# Recognizing phage baseplate assembly protein W with a nanobody

The site considered here, on phage baseplate assembly protein W from Desulfobacter postgatei, mixes aliphatic and aromatic side chains with charged ones. A binder must cover the nonpolar surface without stranding the polar groups beside it, and must fit helix, loop and strand at once.

Target sequence: MVERAYTGEGFGFPVALDETGRVVRVSDTAAIDRSIELILLTAKGERIMRPDFGSDLSTFVFKPLSEQNRRRMGTSVKTALQKWEPRIRLLAVEVRVSPKGPNIAEISIDYKVRQTHTKHNLVFPFYLGGTGQ

Starting nanobody: QVQLQESGGGSVQPGGSLTLSCAASGYIDSRSLMGWFRQAPGKENEGVAAIFLIDGSTTYADSVKGRFTISRDNAKDTVYLRMNSLKPEDTAIYYCASLLMKINPKKPEEYWGQGTQVTVSS

Structure prediction before any mutation:
Amino acid sequence: MVERAYTGEGFGFPVALDETGRVVRVSDTAAIDRSIELILLTAKGERIMRPDFGSDLSTFVFKPLSEQNRRRMGTSVKTALQKWEPRIRLLAVEVRVSPKGPNIAEISIDYKVRQTHTKHNLVFPFYLGGTGQ
Amino acid sequence: QVQLQESGGGSVQPGGSLTLSCAASGYIDSRSLMGWFRQAPGKENEGVAAIFLIDGSTTYADSVKGRFTISRDNAKDTVYLRMNSLKPEDTAIYYCASLLMKINPKKPEEYWGQGTQVTVSS
């Protein structure tokens, strides 16, 4: 099943009405969100044509989720997205310990789509160390 | 639903080798980490080795670097942990896991095997 973030016509971007009743195009944040996932999940050096593409997040796997490492993870995310996802302006990155376990980071990313000026939040779980049963 | 089945555990003398296998049934999203975790008696669960399915990159806990190798069979949904130069401190129950790292997940998608015992003793 294909998940759609928008409503409207078959393919192409969906359309919506603003508060004045004008037809506007809604940006396709599904594509942006998938790009963010790819950037964060790809280790630097894995792409032959772009050896610096990706992030340093994989270096934190199996490390303690200390305050220092959470700050370092946040910096890694910010650096990677500012470099590789030009469609957004990054507003905030926060890394916190997940309520689901002490070895799960929740990476909260607030961004603004440059074309539409719309603000979005996403949460990205990142597994560290052992999570057991 | 995904089911994970470990195999290859057993007893070995220090310095010996074992290879663990983890066979997956069902679909595993490429945004997943697959890996090995272990729990020794009286210790916390710890990660051992992982492979990111999106790009095939691997990472290891410091305690096993240079001795253990994780790999994936591209033709099958099977992940391997080759363990060399085994030490008594490697004694643990080893679990295979598949952990989805998707933005805003609608439901938790973590899958765990039942575990396989590895014992290293003289």
């Amino acid at each position: 099943m294909v998940e759609r973030a928008y409503t409207g016509e078959g393919f192409g971007f969906p359309v919506a009405l603003d508060e004045t009743g004008r037809v506007v195009r809604v940006s396709d944040t599904a594509a942006i969100d998938r790009s963010i996932e790819l950037i964060l999940l790809t280790a630097k050096g894995e792409r032959i044509m772009r050896p610096d593409f990706g992030s340093d997040l994989s270096t934190f796997v199996f490390k303690p989720l200390s305050e220092q490492n959470r700050r370092r993870m946040g910096t890694s995310v910010k650096t990677a997205l500012q470099k590789w996802e030009p469609r957004i302006r990054l507003l905030a990155v926060e890394v916190r310990v997940s309520p689901k376990g002490p070895n799960i980071a929740e990476i909260s990313i607030d961004y603004k789509v440059r074309q539409t000026h719309t603000k979005h939040n996403l949460v990205f779980p990142f597994y560290l160390g052992g999570t057991g049963q | 639903q995904v089911q994970l089945q470990e195999s290859g555990g057993g007893s070995v003398q220090p310095g010996g080798s074992l290879t663990l296998s983890c066979a997956a049934s069902g679909y595993i999203d490429s945004r997943s980490l697959m890996g090995w975790f272990r729990q020794a008696p009286g210790k916390e669960n710890e990660g051992v080795a992982a492979i990111f399915l999106i790009d095939g990159s691997t990472t290891y806990a410091d305690s096993v670097k240079g001795r253990f190798t994780i790999s994936r069979d591209n033709a099958k949904d099977t992940v391997y942990l080759r363990m060399n130069s085994l030490k008594p401190e490697d004694t643990a129950i080893y679990y295979c896991a598949s952990l989805l790292m998707k933005i805003n997940p609608k439901k938790p998608e973590e899958y765990w095997g039942q575990g396989t015992q590895v014992t290293v003793s003289s």

All structures and outcomes here are computed, so every verdict on binding is a prediction from a model. Residues are numbered sequentially along each chain, not by an antibody scheme.

In the starting model, the nanobody's CDR1 and CDR2 loops lie against the target's helices and nearby loops, with binder F52 touching target L41, S58, V61 and F126. CDR3 runs along the target strand from L122 to Y127. Each trial makes one mutation in the template, meaning the best design so far.

## Trial 1: L100S

L100S comes out far behind the template in the prediction. The binder's L100, in CDR3, only grazes target P125 and Y127, yet with serine the model cannot place the nanobody reliably. Such light contact does not explain the loss, though leucine may support the loop's shape.

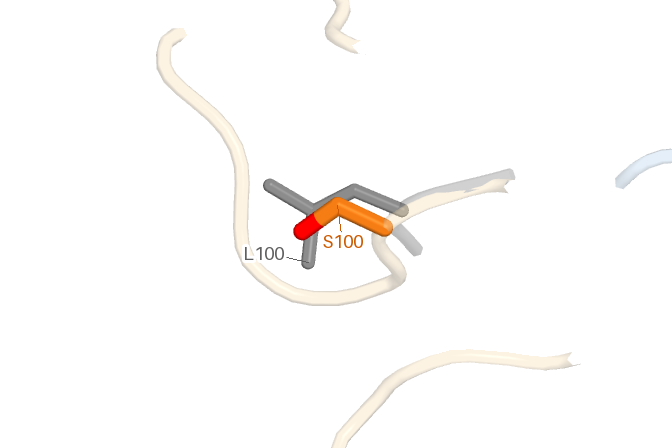
L100S overlaid on the template's pose, with no target residue near enough to draw; close-ups show the old side chain in gray, the new in orange and target residues in blue. Throughout, dashed lines are the polar contacts of just the one model drawn; the description keeps to bonds found in a majority of the models.

## Trial 2: L99Q

With L99Q, the design falls far behind in the prediction. Binder L99, also in CDR3, rests against the ring of target Y127, while the glutamine variant has no dependable pose. A polar amide is probably a poor substitute for hydrocarbon against this aromatic surface.

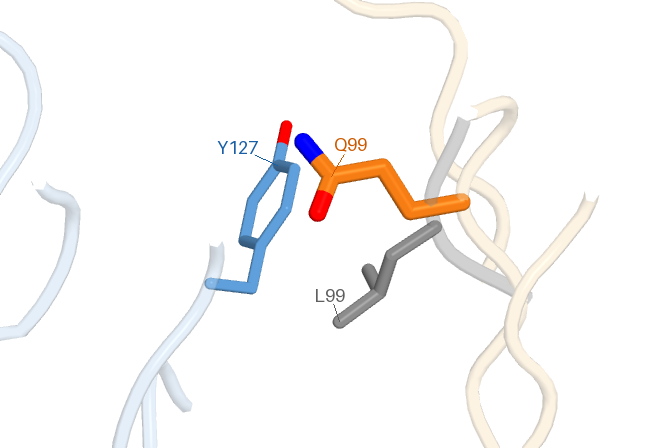
L99Q overlaid on the template's pose, with target Y127.

## Trial 3: R31E

The prediction puts R31E far behind. In CDR1, binder R31 forms a salt bridge with target E37 and lies against L41 and the like-charged R34. Glutamate might suit R34, but it would turn the attraction to E37 into repulsion. The model finds no convincing complex, which suggests that the pairing with E37 matters more.

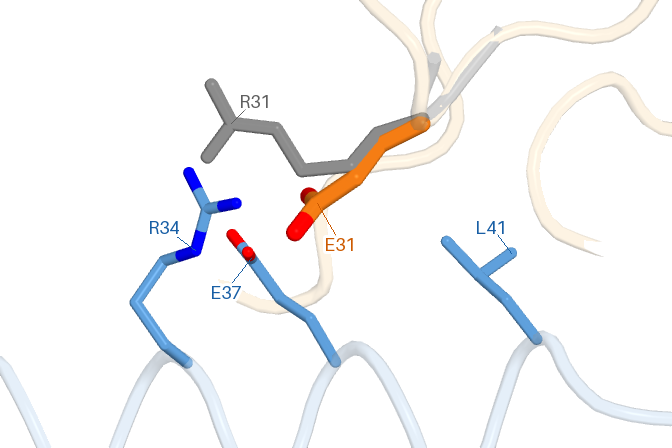
R31E overlaid on the template's pose, with target R34, E37 and L41.

## Trial 4: L99I

L99I comes out ahead in the prediction and becomes the template. Isoleucine keeps leucine's contact with target Y127, and the binder's framework residue F37 now reaches that tyrosine too. Unlike glutamine, isoleucine preserves the nonpolar character of the position, and its branch nearer the backbone may let the neighboring side chains settle more closely around the ring.

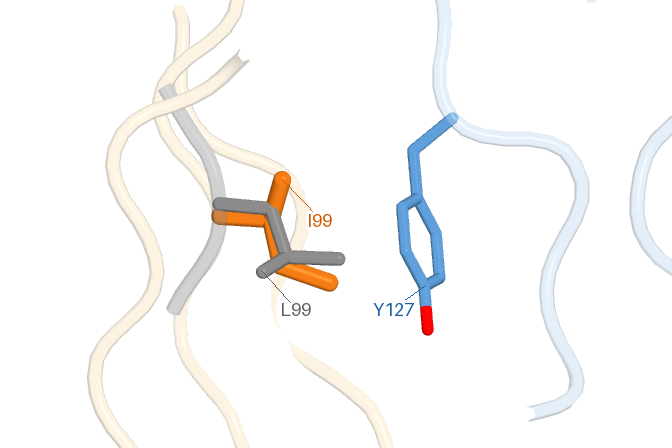
L99I beside target Y127.

## Trial 5: I103Q

I103Q lands far behind the new template in the prediction. Binder I103 in CDR3 spans two parts of the target, touching helical D33, I36 and E37 as well as L122 and F124 on the strand, while its backbone hydrogen-bonds to E37. With glutamine, the pose becomes uncertain. The backbone groups are still available, so the likelier cause is a polar side chain where nonpolar packing is needed.

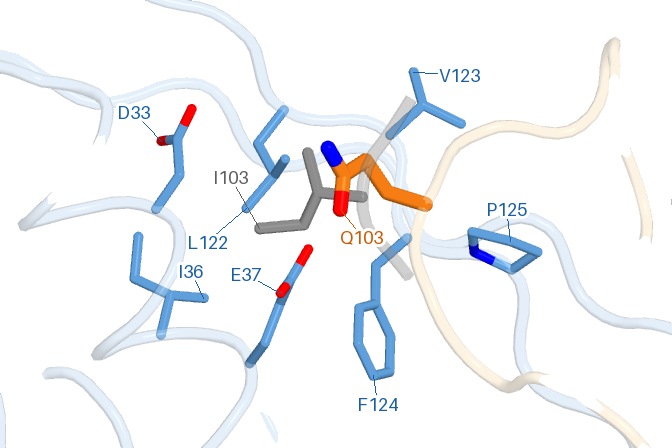
I103Q with target D33, I36, E37 and L122 through P125.

## Trial 6: K106H

For K106H, the predicted result is far behind the template. The binder's K106, in CDR3, has no persistent contact with the target, yet histidine leaves the model without a trustworthy arrangement of the two proteins. The contacts offer no explanation.

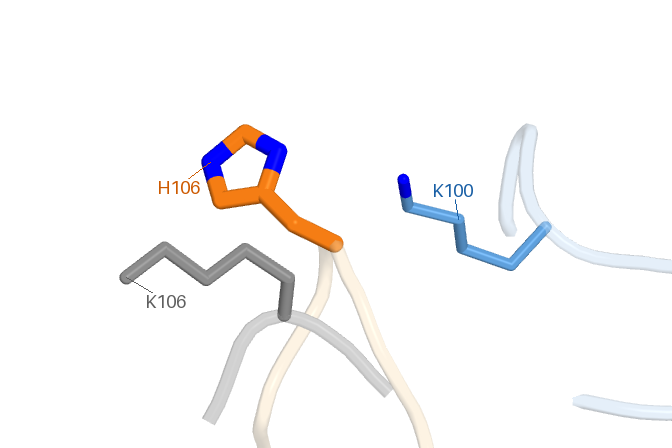
K106H overlaid on the template's pose, with target K100.

## Trial 7: L33A

L33A trails far behind in the prediction. Binder L33 in CDR1 meets target V61, a simple pairing of aliphatic side chains, and the alanine variant cannot be placed with confidence. A lone methyl group probably falls short of the valine and leaves a gap.

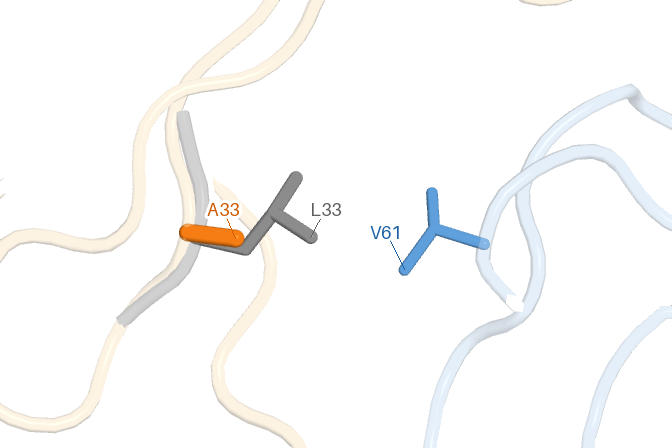
L33A overlaid on the template's pose, with target V61.

## Trial 8: I54V

I54V comes out about level in the prediction, and the template keeps isoleucine. In CDR2, binder I54 touches L38 and L41 on a target helix. Valine, one carbon smaller, holds on to L41 but loses L38. The contact with L38 therefore seems to contribute little.

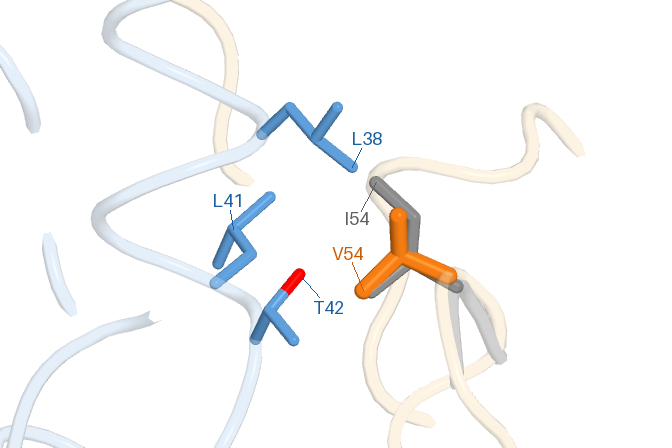
I54V with target L38, L41 and T42.

## Trial 9: E110D

E110D drops far behind in the prediction. Binder E110 in CDR3 hydrogen-bonds to target Y127 in the starting design, but in the present template it only brushes Y127 and I104. Aspartate keeps the charge on a shorter side chain and gives no reliable pose. Charge alone appears insufficient, although these faint contacts do not account for so large a loss.

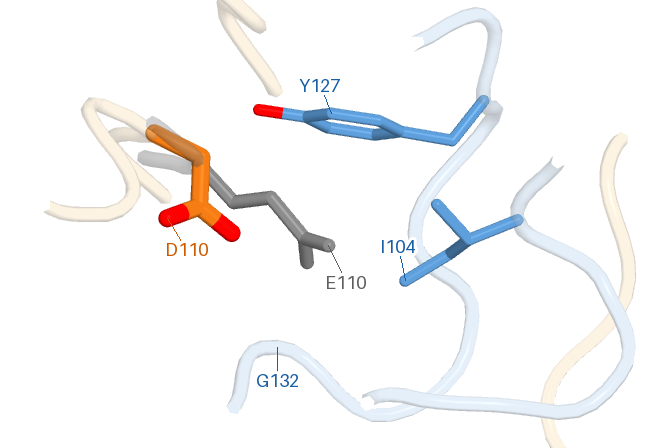
E110D with target I104, Y127 and G132.

## Trial 10: D55Y

The prediction places D55Y behind the template. Binder D55 in CDR2 lies against target T42 and E46 and hydrogen-bonds to the backbone of A43, despite sharing a negative charge with E46. Tyrosine keeps T42 and reaches L38 and R47, while binder W112 gains contact with target G132, but the hydrogen bond and the E46 contact disappear. The short polar link to the backbone seems worth more than the added packing and the relief of repulsion.

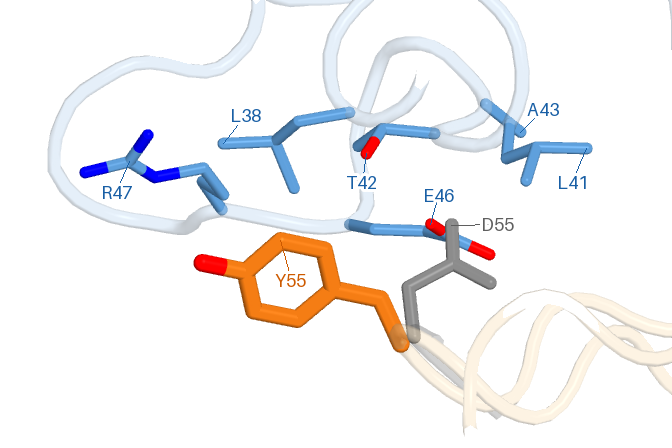
D55Y with target L38, L41, T42, A43, E46 and R47.

## Trial 11: M101W

M101W finishes far behind in the prediction. The binder's M101, in CDR3, fits among target L41, F124 and F126, and with tryptophan no credible pose emerges. Both residues are hydrophobic, so shape is the likely problem: methionine can bend between these side chains, whereas a broad, rigid indole cannot.

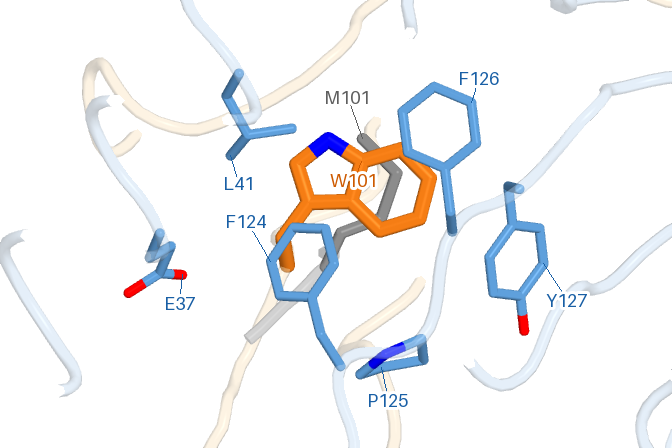
M101W with target E37, L41 and F124 through Y127.

## Trial 12: E110Y

With E110Y, the prediction has the design far behind. Tyrosine could in principle enlarge binder E110's slight contact with target I104 and Y127, but the model settles on no firm placement. Since both a shorter acid and a neutral ring fare badly, glutamate's length and charge may matter together, though the contacts do not show why.

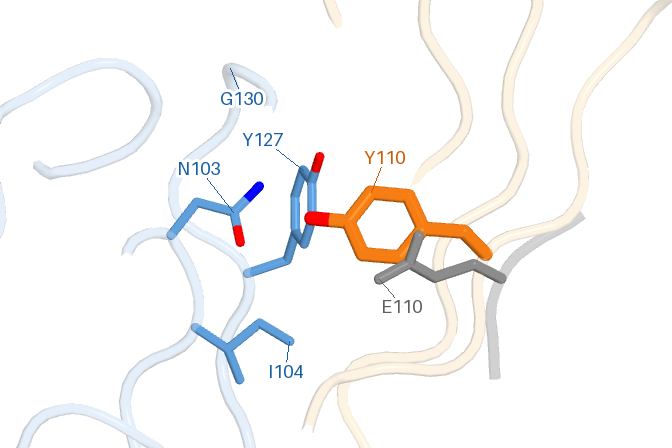
E110Y overlaid on the template's pose, with target N103, I104, Y127 and G130.

## Trial 13: L33H

L33H comes out far behind in the prediction. Histidine puts a flat, polar ring where binder L33 meets target V61, and the pose is again unresolved. Taken with the alanine result, this suggests that the position needs both adequate reach and an aliphatic surface.

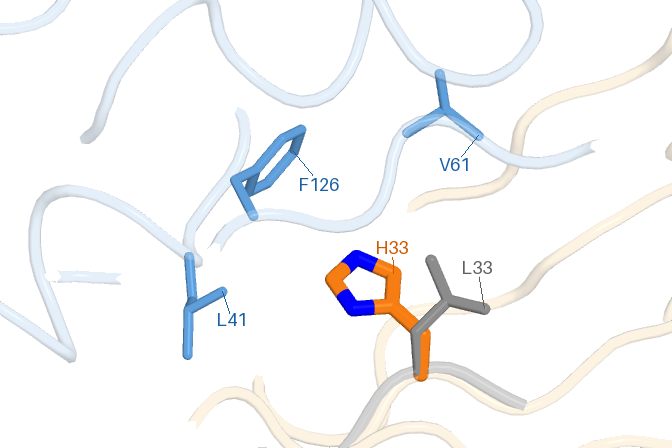
L33H overlaid on the template's pose, with target L41, V61 and F126.

## Trial 14: A50W

The prediction leaves A50W far behind. Binder A50 in CDR2 already touches target F62 with just a methyl group, and the tryptophan variant yields no dependable complex. There is probably no room for an indole where the two surfaces sit so close.

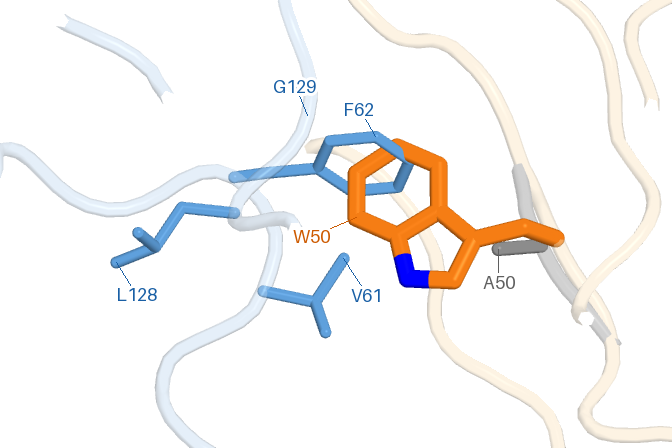
A50W overlaid on the template's pose, with target V61, F62, L128 and G129.

## Trial 15: I99R

I99R falls far behind the template in the prediction. Binder I99 sits against target Y127, and although arginine can pair favorably with aromatic rings, the model cannot position this variant reliably. With leucine and isoleucine accommodated, and glutamine and arginine not, the position appears to need a compact nonpolar group.

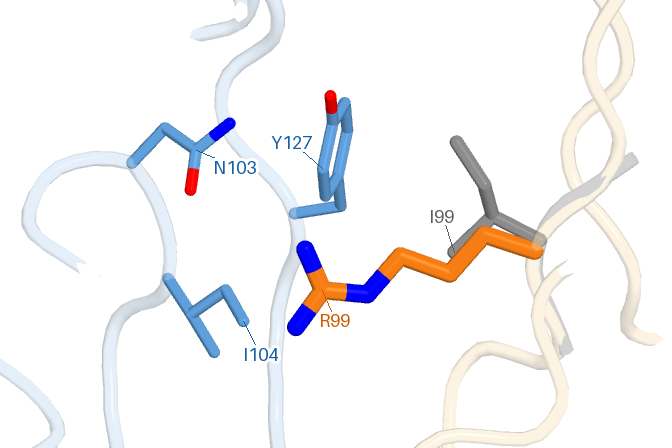
I99R overlaid on the template's pose, with target N103, I104 and Y127.

## Trial 16: P105A

P105A comes out ahead in the prediction and is carried forward. Binder P105 in CDR3 presses against target P125, which alanine only skims. Elsewhere, binder P108 and E110 now lie against target Y127, while binder M101 loses target L41 and binder R31 loses its packing on target E37 but keeps the salt bridge. Removing proline's backbone constraint may let CDR3 shift toward Y127, outweighing the lost contacts.

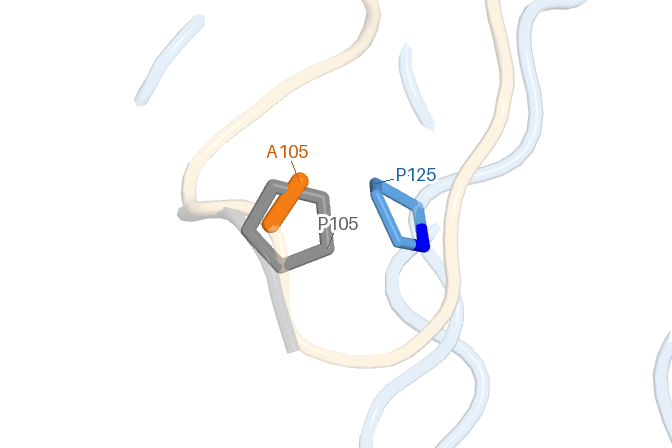
P105A beside target P125.

## What the target asks of a binder

The best design combines L99I and P105A. It comes out far ahead of the starting nanobody in the prediction, with a confidently modeled interface.

Final nanobody: QVQLQESGGGSVQPGGSLTLSCAASGYIDSRSLMGWFRQAPGKENEGVAAIFLIDGSTTYADSVKGRFTISRDNAKDTVYLRMNSLKPEDTAIYYCASILMKINAKKPEEYWGQGTQVTVSS

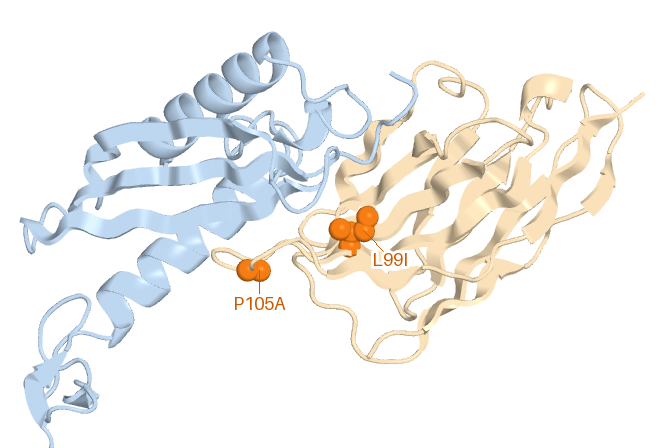
The whole final complex, with the target in pale blue, the binder in pale orange and the side chains changed by L99I and P105A as orange spheres.

The predictions favor close packing around target Y127, where both retained mutations add contacts. Isoleucine is the best residue tried at binder position 99, and alanine is preferred to proline at 105. They also favor nonpolar side chains of matched size elsewhere: binder M101 against target F124 and F126, I103 between the target's helix and strand, L33 against target V61, and a small A50 against target F62. At binder position 54, valine serves about as well as isoleucine.

Among polar contacts, the predictions favor keeping binder R31 paired with target E37 and binder D55 bonded to the backbone of target A43. Binder F52 and the backbone hydrogen bonding between binder N104 and target V123 persist in the final model, though neither is tested by mutation.

The changes disfavored by the predictions are polar side chains at binder positions 33, 99 and 103, truncation at 33, bulky rings at 50, 55 and 101, and charge reversal at 31. Binder L100, K106 and E110 are also best kept: the replacements tried there bring large predicted losses, even though those residues make little or no contact with the target in the templates tested.